A tyrosine on one strand of the target, with small hydrophobic residues nearby and aspartates in the surrounding loops, marks this binding site. The target is the Pseudomonas alpha-pore-forming tripartite toxin MakABE regulator, possibly a single domain of it, and the binder is a nanobody. Every structure and binding effect here is computed, not measured.

Target: MSSISALIVIDTDGALASGSAMDNAYLVDTKGYLGSWGEGTSTLNTVCQDGQVVIWSIAALNPNADVAITGFLGEMVSSGICRPSTNGPQGDQLWSGLVQSRQQFACFAYTVTLSVAGKSMSLNSSLKIA

Starting nanobody: QVQLQESGGGLVQAGGSLRLTCALSERVANAVISGWFRQPPGKEREFVASLLRVPGRTHYTDSVKGRFTISRDNAENTLYLQMNSLKTEDTAVYYCAARELNAGRRGFEPDYWGQGTQVTVSS

The predicted pose of the binder on its target:
Amino acid sequence: MSSISALIVIDTDGALASGSAMDNAYLVDTKGYLGSWGEGTSTLNTVCQDGQVVIWSIAALNPNADVAITGFLGEMVSSGICRPSTNGPQGDQLWSGLVQSRQQFACFAYTVTLSVAGKSMSLNSSLKIA
Amino acid sequence: QVQLQESGGGLVQAGGSLRLTCALSERVANAVISGWFRQPPGKEREFVASLLRVPGRTHYTDSVKGRFTISRDNAENTLYLQMNSLKTEDTAVYYCAARELNAGRRGFEPDYWGQGTQVTVSS
Repeated sequence: MSSISALIVIDTDGALASGSAMDNAYLVDTKGYLGSWGEGTSTLNTVCQDGQVVIWSIAALNPNADVAITGFLGEMVSSGICRPSTNGPQGDQLWSGLVQSRQQFACFAYTVTLSVAGKSMSLNSSLKIA
Repeated sequence: QVQLQESGGGLVQAGGSLRLTCALSERVANAVISGWFRQPPGKEREFVASLLRVPGRTHYTDSVKGRFTISRDNAENTLYLQMNSLKTEDTAVYYCAARELNAGRRGFEPDYWGQGTQVTVSS
């Protein structure tokens, strides 16, 4: 059973200046060249398979980052396809979730809620089960 | 074992230009974030610039914005720092750095560092 590591990279200066994480965030994973599609868009598509674990983390482009994932919302969560949870200290934690396709091989939207320098922000992405 | 190797440092007059090169080993060629730090004389190492490998988004410390450009040649696994309009305060040992995709860490906290290359800007 393999896992997918997904890193959310934030341009914190841009996010704070605009009030928008979505225009200043990028999702990157370790399974080859599967970074963000449509630079600056609100959605990223992570391709996975039933039974995989997705592990989310967050980083900033600069070293003075005060960024954290605070939760997950949306169709992916409410439908039970993947319900990420954390097992670490707040602000430094990994968020992981088991993908359960429930016989649905489609794209499922989700929203990641964030703290950027103490301000609440969010970004939208999607998970495609292939 | 050397994972990042800088070159291209040297002595240059203020107002001049210099291009730093960092050879990335295969171990770190797929690093998510790469970048440059510098350590001025008598000061702690400080951030200069970073580049997200995909989609190529860059970030610069304020003091170098508009003068320095970070870029990467993926075919040659080489990271560059083009430094224009150099000032005496840019004098430092410059380090190439890279971060793997690691869970549990925030910020650009490099996993790998180069040995450093000296840049000296004279008036």

Numbering is sequential along each chain, not by an antibody scheme. All substitutions are in the nanobody and are made on the running best, initially the starting design.

## Variant 1

In CDR2, p.Ser50Lys + p.Pro55Val replaces a serine hydrogen-bonded to the backbone of target Leu61 and a proline resting on that tyrosine, target Tyr26. The predicted interaction suffers badly. No reliable pose emerges, though lysine may be too long for the serine's place.

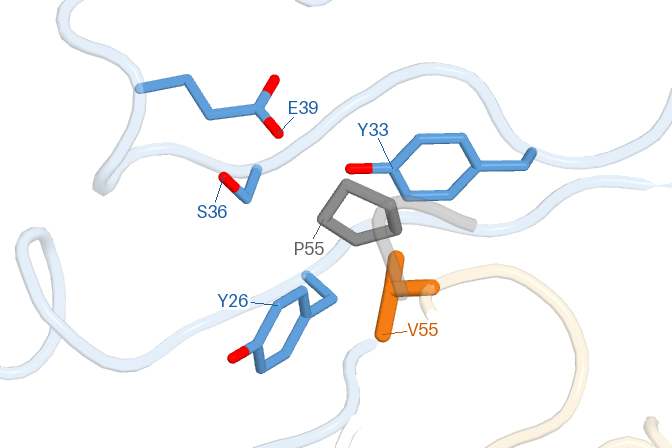
p.Pro55Val near target Tyr26 and Tyr33, with the old side chain gray, the new one orange and target residues blue. Throughout, dashed lines are the polar contacts of just the one model drawn; the description keeps to bonds found in a majority of the models.

## Variant 2

With p.Arg53Ser + p.Val54Ile, CDR2 exchanges an arginine that grazes target Tyr33 and a valine that packs against it. The modeled complex suggests essentially unchanged binding, and the running best stays. Ser53 finds no stable partner and Ile54 only brushes target Val28, so the Tyr33 contact seems dispensable.

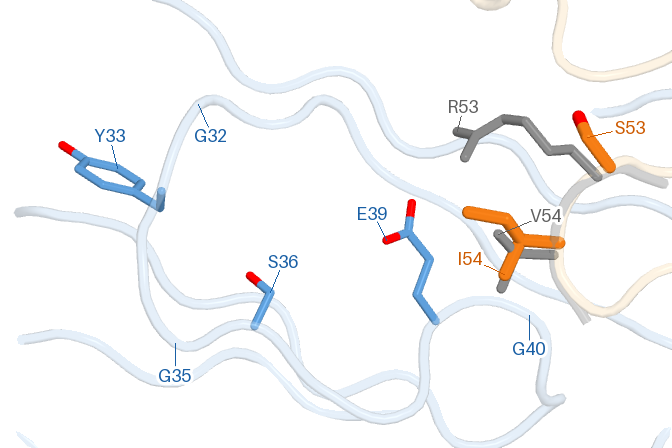
p.Arg53Ser + p.Val54Ile near target Tyr33 and Glu39.

## Variant 3

Binder Leu52 lies against target Val9 and Tyr26, and Pro55 shares the latter. When p.Leu52Ile + p.Pro55Tyr is applied, binding is predicted to weaken. The pose is uncertain, but reshaping two neighbors of one ring may spoil their fit.

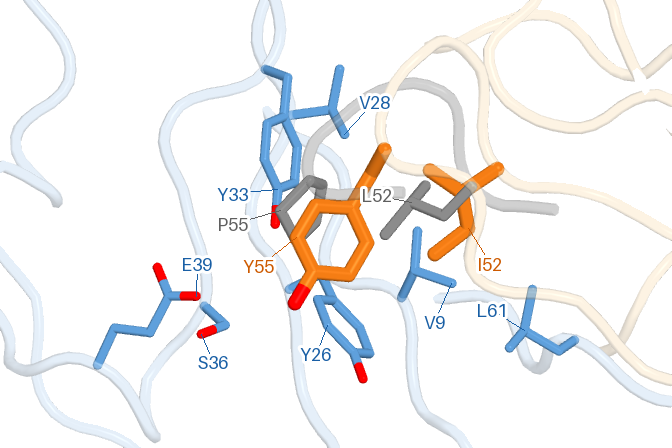
p.Leu52Ile + p.Pro55Tyr near target Val9 and Tyr26.

## Variant 4

Next, p.Leu52Tyr + p.Gly104His + p.Arg105Tyr alters the same leucine and two CDR3 residues. Gly104 skims target Ser57, Asp92 and Leu94, and Arg105 skims target Ile58 and Ala59. The modeled complex seems more loosely bound. Three new rings could crowd the interface, though no dependable pose confirms this.

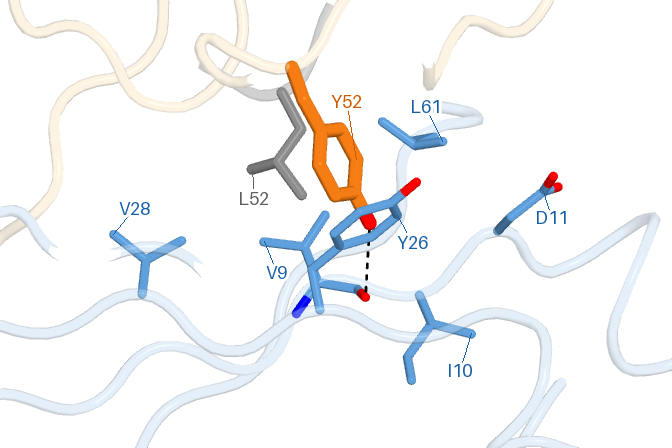
p.Leu52Tyr near target Val9, Tyr26 and Leu61.

## Variant 5

The set p.Val54Asp + p.Leu101Ile + p.Arg105Ala changes the valine on target Tyr33, the lightly engaged arginine, and a CDR3 leucine touching target Ser5, Leu7, Asp29 and Thr30. The predicted interaction benefits greatly, and this becomes the running best.

Ile101 keeps the leucine's partners and adds target Ala6 and Val28. Asp54 meets target Leu34, Ala105 grazes target Ile58 and Asp92, and binder Phe108 settles on target Pro63. The branched isoleucine may fit the strand surface better, but no substitution is isolated.

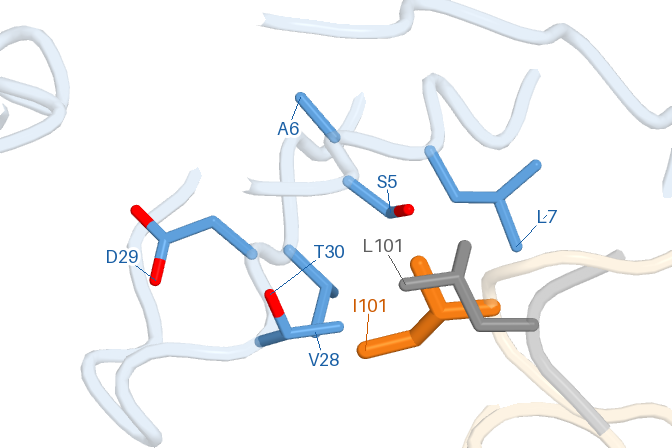
p.Leu101Ile near target Ser5, Leu7 and Val28.

## Variant 6

In p.Leu52Ile + p.His59Arg + p.Phe108Leu, the outgoing residues contact target Val9 and Tyr26, Leu61 and Asn62, and Pro63, respectively. The model suggests looser binding.

Ile52 retains both partners, and Arg59 forms salt bridges with target Asp11 and Asp13. However, Leu108 has no lasting contact, and binder Arg106 loses a salt bridge to target Asp66. These losses may outweigh the new ion pairs.

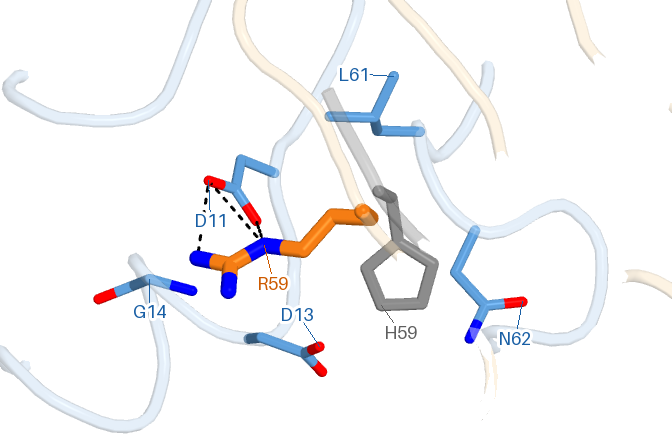
p.His59Arg near target Asp11, Asp13 and Leu61.

## Variant 7

Binder Arg57 pairs with target Asp11 and both hydrogen-bonds to and packs against target Tyr26. It changes in p.Arg57Glu + p.His59Met + p.Ile101His, along with the histidine on target Leu61 and the isoleucine over target Leu7. Predicted contact weakens sharply. No trustworthy pose results, but repulsion between Glu57 and target Asp11 is a plausible cause.

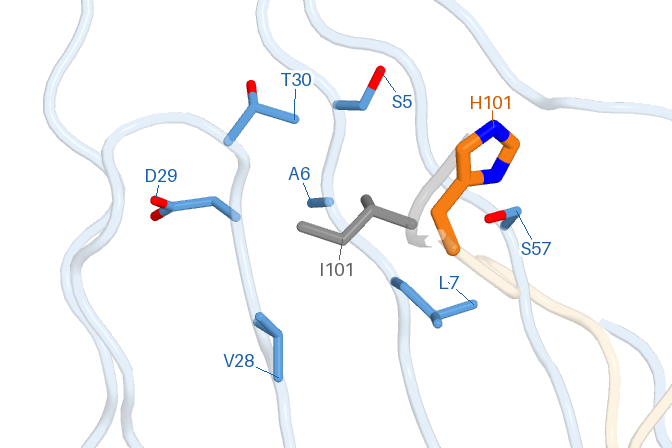
p.Ile101His, laid onto the earlier design's pose, near target Ser5, Leu7 and Thr30.

## Variant 8

The substitutions p.Leu51Ala + p.Pro55Ser + p.Arg106Pro remove a faint contact with target Leu61, packing on target Tyr26 and the salt bridge to target Asp66. The modeled complex seems about as tightly bound, and the running best stays.

Ala51 still brushes Leu61, Ser55 has no regular partner, and Pro106 grazes target Ile58, Val67 and Asp92. Binder Val32 gains target Leu7. Neither Pro55 nor Arg106 appears essential, which suggests their earlier losses do not alone explain those results.

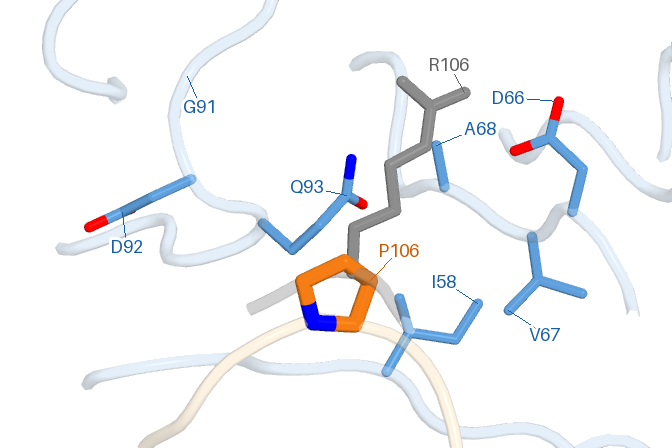
p.Arg106Pro near target Asp66, Val67 and Asp92.

## Variant 9

Here p.Arg57Met + p.Gly104Tyr replaces the arginine on target Asp11 and Tyr26 and a glycine just reaching target Leu94. The predicted interaction suffers.

Met57 packs against target Val9, Asp11, Tyr26 and Leu61 without the arginine's polar bonds. Tyr104 hydrogen-bonds to the backbone of target Gly91 and Asp92, while binder Phe108 leaves target Pro63. The added contacts may not repay the lost charge pairing.

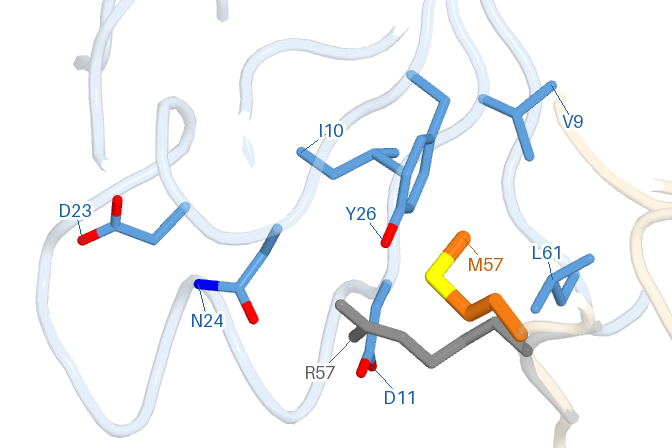
p.Arg57Met near target Asp11, Tyr26 and Leu61.

## Variant 10

The pair p.Leu52Asn + p.Phe108Val exchanges the leucine on target Val9 and Tyr26 and the ring on target Pro63. Modeling suggests much looser binding. The pose is unresolved, though a polar amide probably suits the leucine's hydrophobic partners poorly.

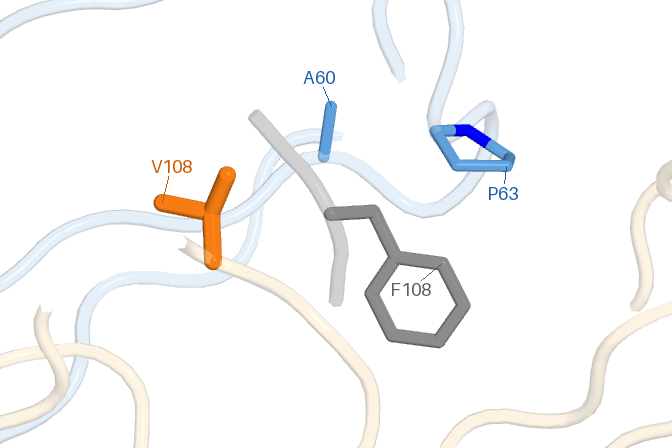
p.Phe108Val, laid onto the earlier design's pose, near target Ala60 and Pro63.

## Variant 11

Binder Val28 in CDR1 has no consistent contact, while Gly107 grazes target Pro63 and Phe108 packs on it. When p.Val28Thr + p.Gly107Pro + p.Phe108Lys is applied, binding is expected to strengthen, making this the running best.

Thr28 stays unengaged, and Pro107 brushes target Ile58, Gln90, Gln93 and Leu94. Lys108 hydrogen-bonds to the backbone of target Val67 and packs on target Gln93, although binder Arg106 loses target Asp66. Proline may stiffen CDR3 while lysine supplies a donor that phenylalanine's side chain lacks.

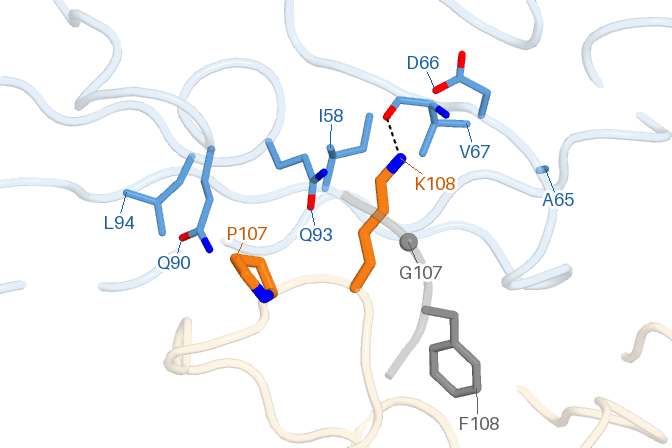
p.Gly107Pro + p.Phe108Lys near target Asp66, Val67 and Gln93.

## Variant 12

With p.Arg53Leu + p.Lys108Val, an unengaged arginine changes together with the lysine on target Val67 and Gln93. The modeled complex seems far more loosely bound. Leu53 is equally idle, and Val108 rests on target Pro63 without the hydrogen bond. Because position 53 tolerates serine in variant 2, losing the lysine is the likelier cause.

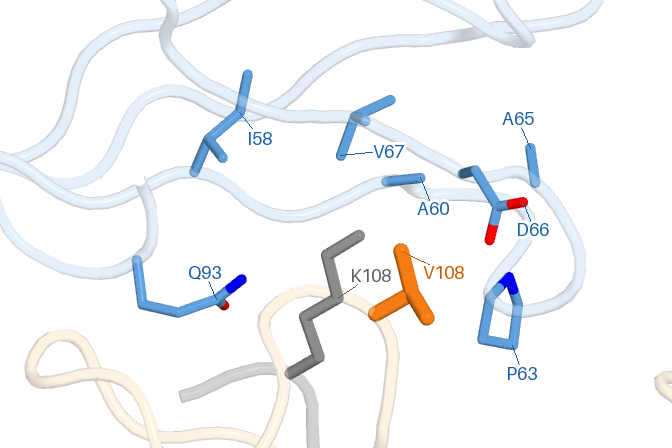
p.Lys108Val near target Pro63, Val67 and Gln93.

## Variant 13

In CDR3, p.Glu100Ser + p.Ile101His replaces a glutamate skimming target Leu7 and the isoleucine now on target Ser5, Val28, Asp29 and Thr30. The predicted interaction benefits, and both substitutions join the running best.

Ser100 still skims Leu7, and His101 keeps all those partners but Val28. Binder Asp54 gains target Tyr33, and Arg57 packs on target Asp11. These contacts explain little, but shedding a negative charge may help against an acidic site. Histidine's acceptance here also points to the other substitutions in variant 7.

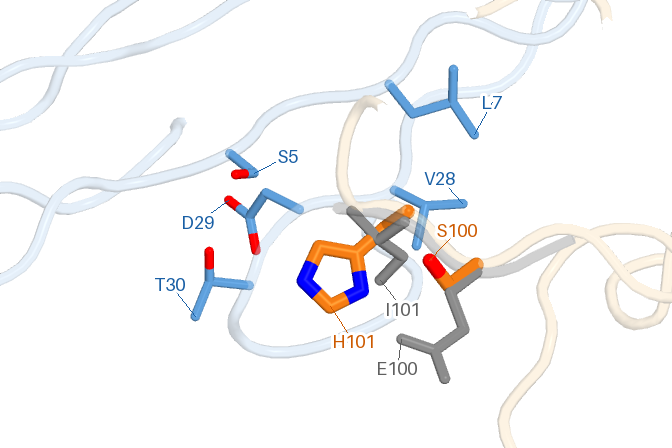
p.Glu100Ser + p.Ile101His near target Ser5, Leu7 and Asp29.

## Variant 14

In the running best, Asp54 touches target Tyr33, Pro55 touches target Tyr26, and Lys108 now forms a salt bridge with target Asp66. The model suggests that p.Asp54Val + p.Pro55Gly + p.Lys108Phe loosens binding greatly.

Val54 meets target Glu39, Gly55 holds no contact, and Phe108 packs on target Pro63 and Val67. Binder His101 and Ala103 lose target Asp29 and Leu94, respectively. The missing salt bridge and a more flexible CDR2 may both contribute.

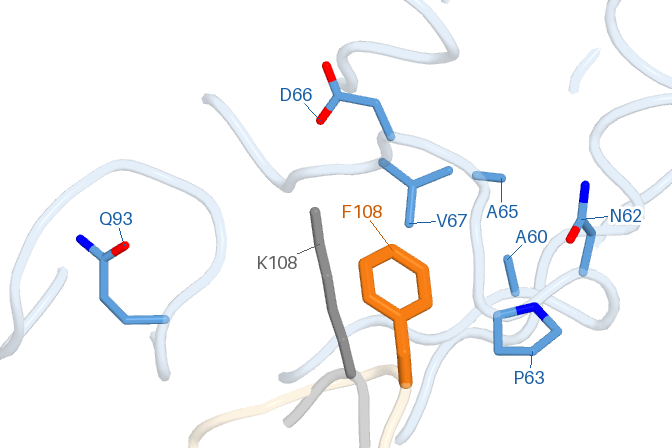
p.Lys108Phe near target Pro63, Asp66 and Val67.

## Variant 15

Binder Asn102 hydrogen-bonds to target Ser5, and Lys108 pairs with target Asp66. When p.Asn102Asp + p.Lys108Glu is applied, predicted binding weakens sharply. Asp102 merely grazes target Ser5 and Thr30, and Glu108 hardly reaches target Pro63. Both polar bonds are gone, and the new carboxylates probably face repulsion from the target's aspartates.

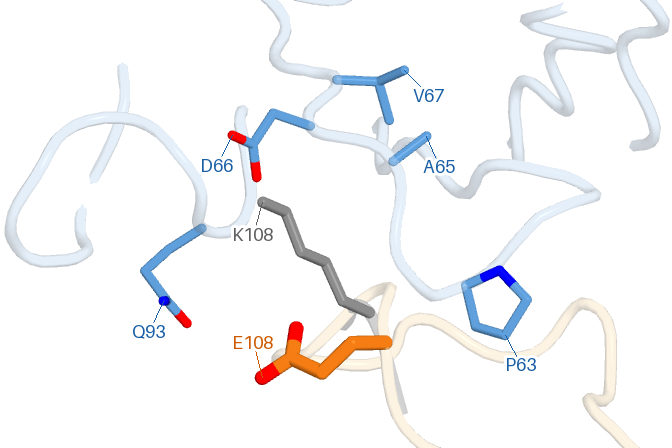
p.Lys108Glu near target Pro63 and Asp66.

## What the target wants

The overall best is variant 13, with a confidently modeled interface and far stronger predicted binding than the start. It carries p.Val28Thr + p.Val54Asp + p.Glu100Ser + p.Leu101His + p.Arg105Ala + p.Gly107Pro + p.Phe108Lys.

Final nanobody: QVQLQESGGGLVQAGGSLRLTCALSERTANAVISGWFRQPPGKEREFVASLLRDPGRTHYTDSVKGRFTISRDNAENTLYLQMNSLKTEDTAVYYCAARSHNAGARPKEPDYWGQGTQVTVSS

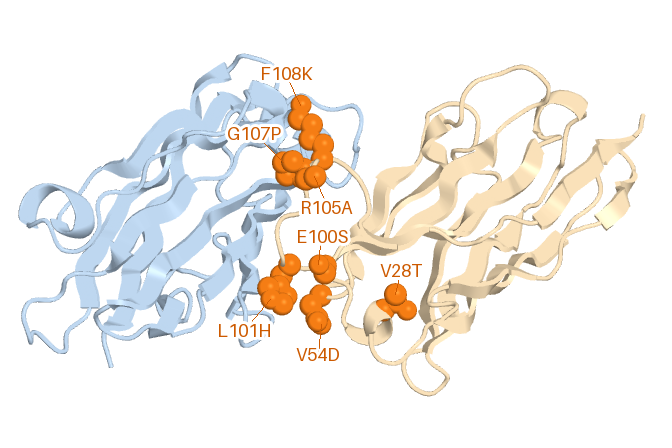
The whole final complex, with the target pale blue, the binder pale orange and side chains that differ from the start as orange spheres.

Since substitutions always come in groups, preferences at single positions are inferences. The predictions favor hydrophobic packing flanked by well-placed positive charges. Binder Leu52 covers target Val9 and Tyr26, and every variant replacing it fares worse. Binder Val32 and Ile33 extend that cover over target Leu7, Val28 and Val9, while framework Phe37 and Phe47 meet target Pro63. The charges come from binder Arg57, facing target Asp11, and Lys108, facing target Asp66 and preceded by Pro107.

The models also favor keeping small polar Ser50 and His59 at target Leu61, and Asn102 as a hydrogen-bond partner for target Ser5. Binder position 101 accepts isoleucine or histidine, and positions 53 and 54 seem permissive. The predictions disfavor acidic or hydrophobic replacements for Arg57 and Lys108, a bulky or polar residue at 52, and extra contacts gained at the expense of these anchors.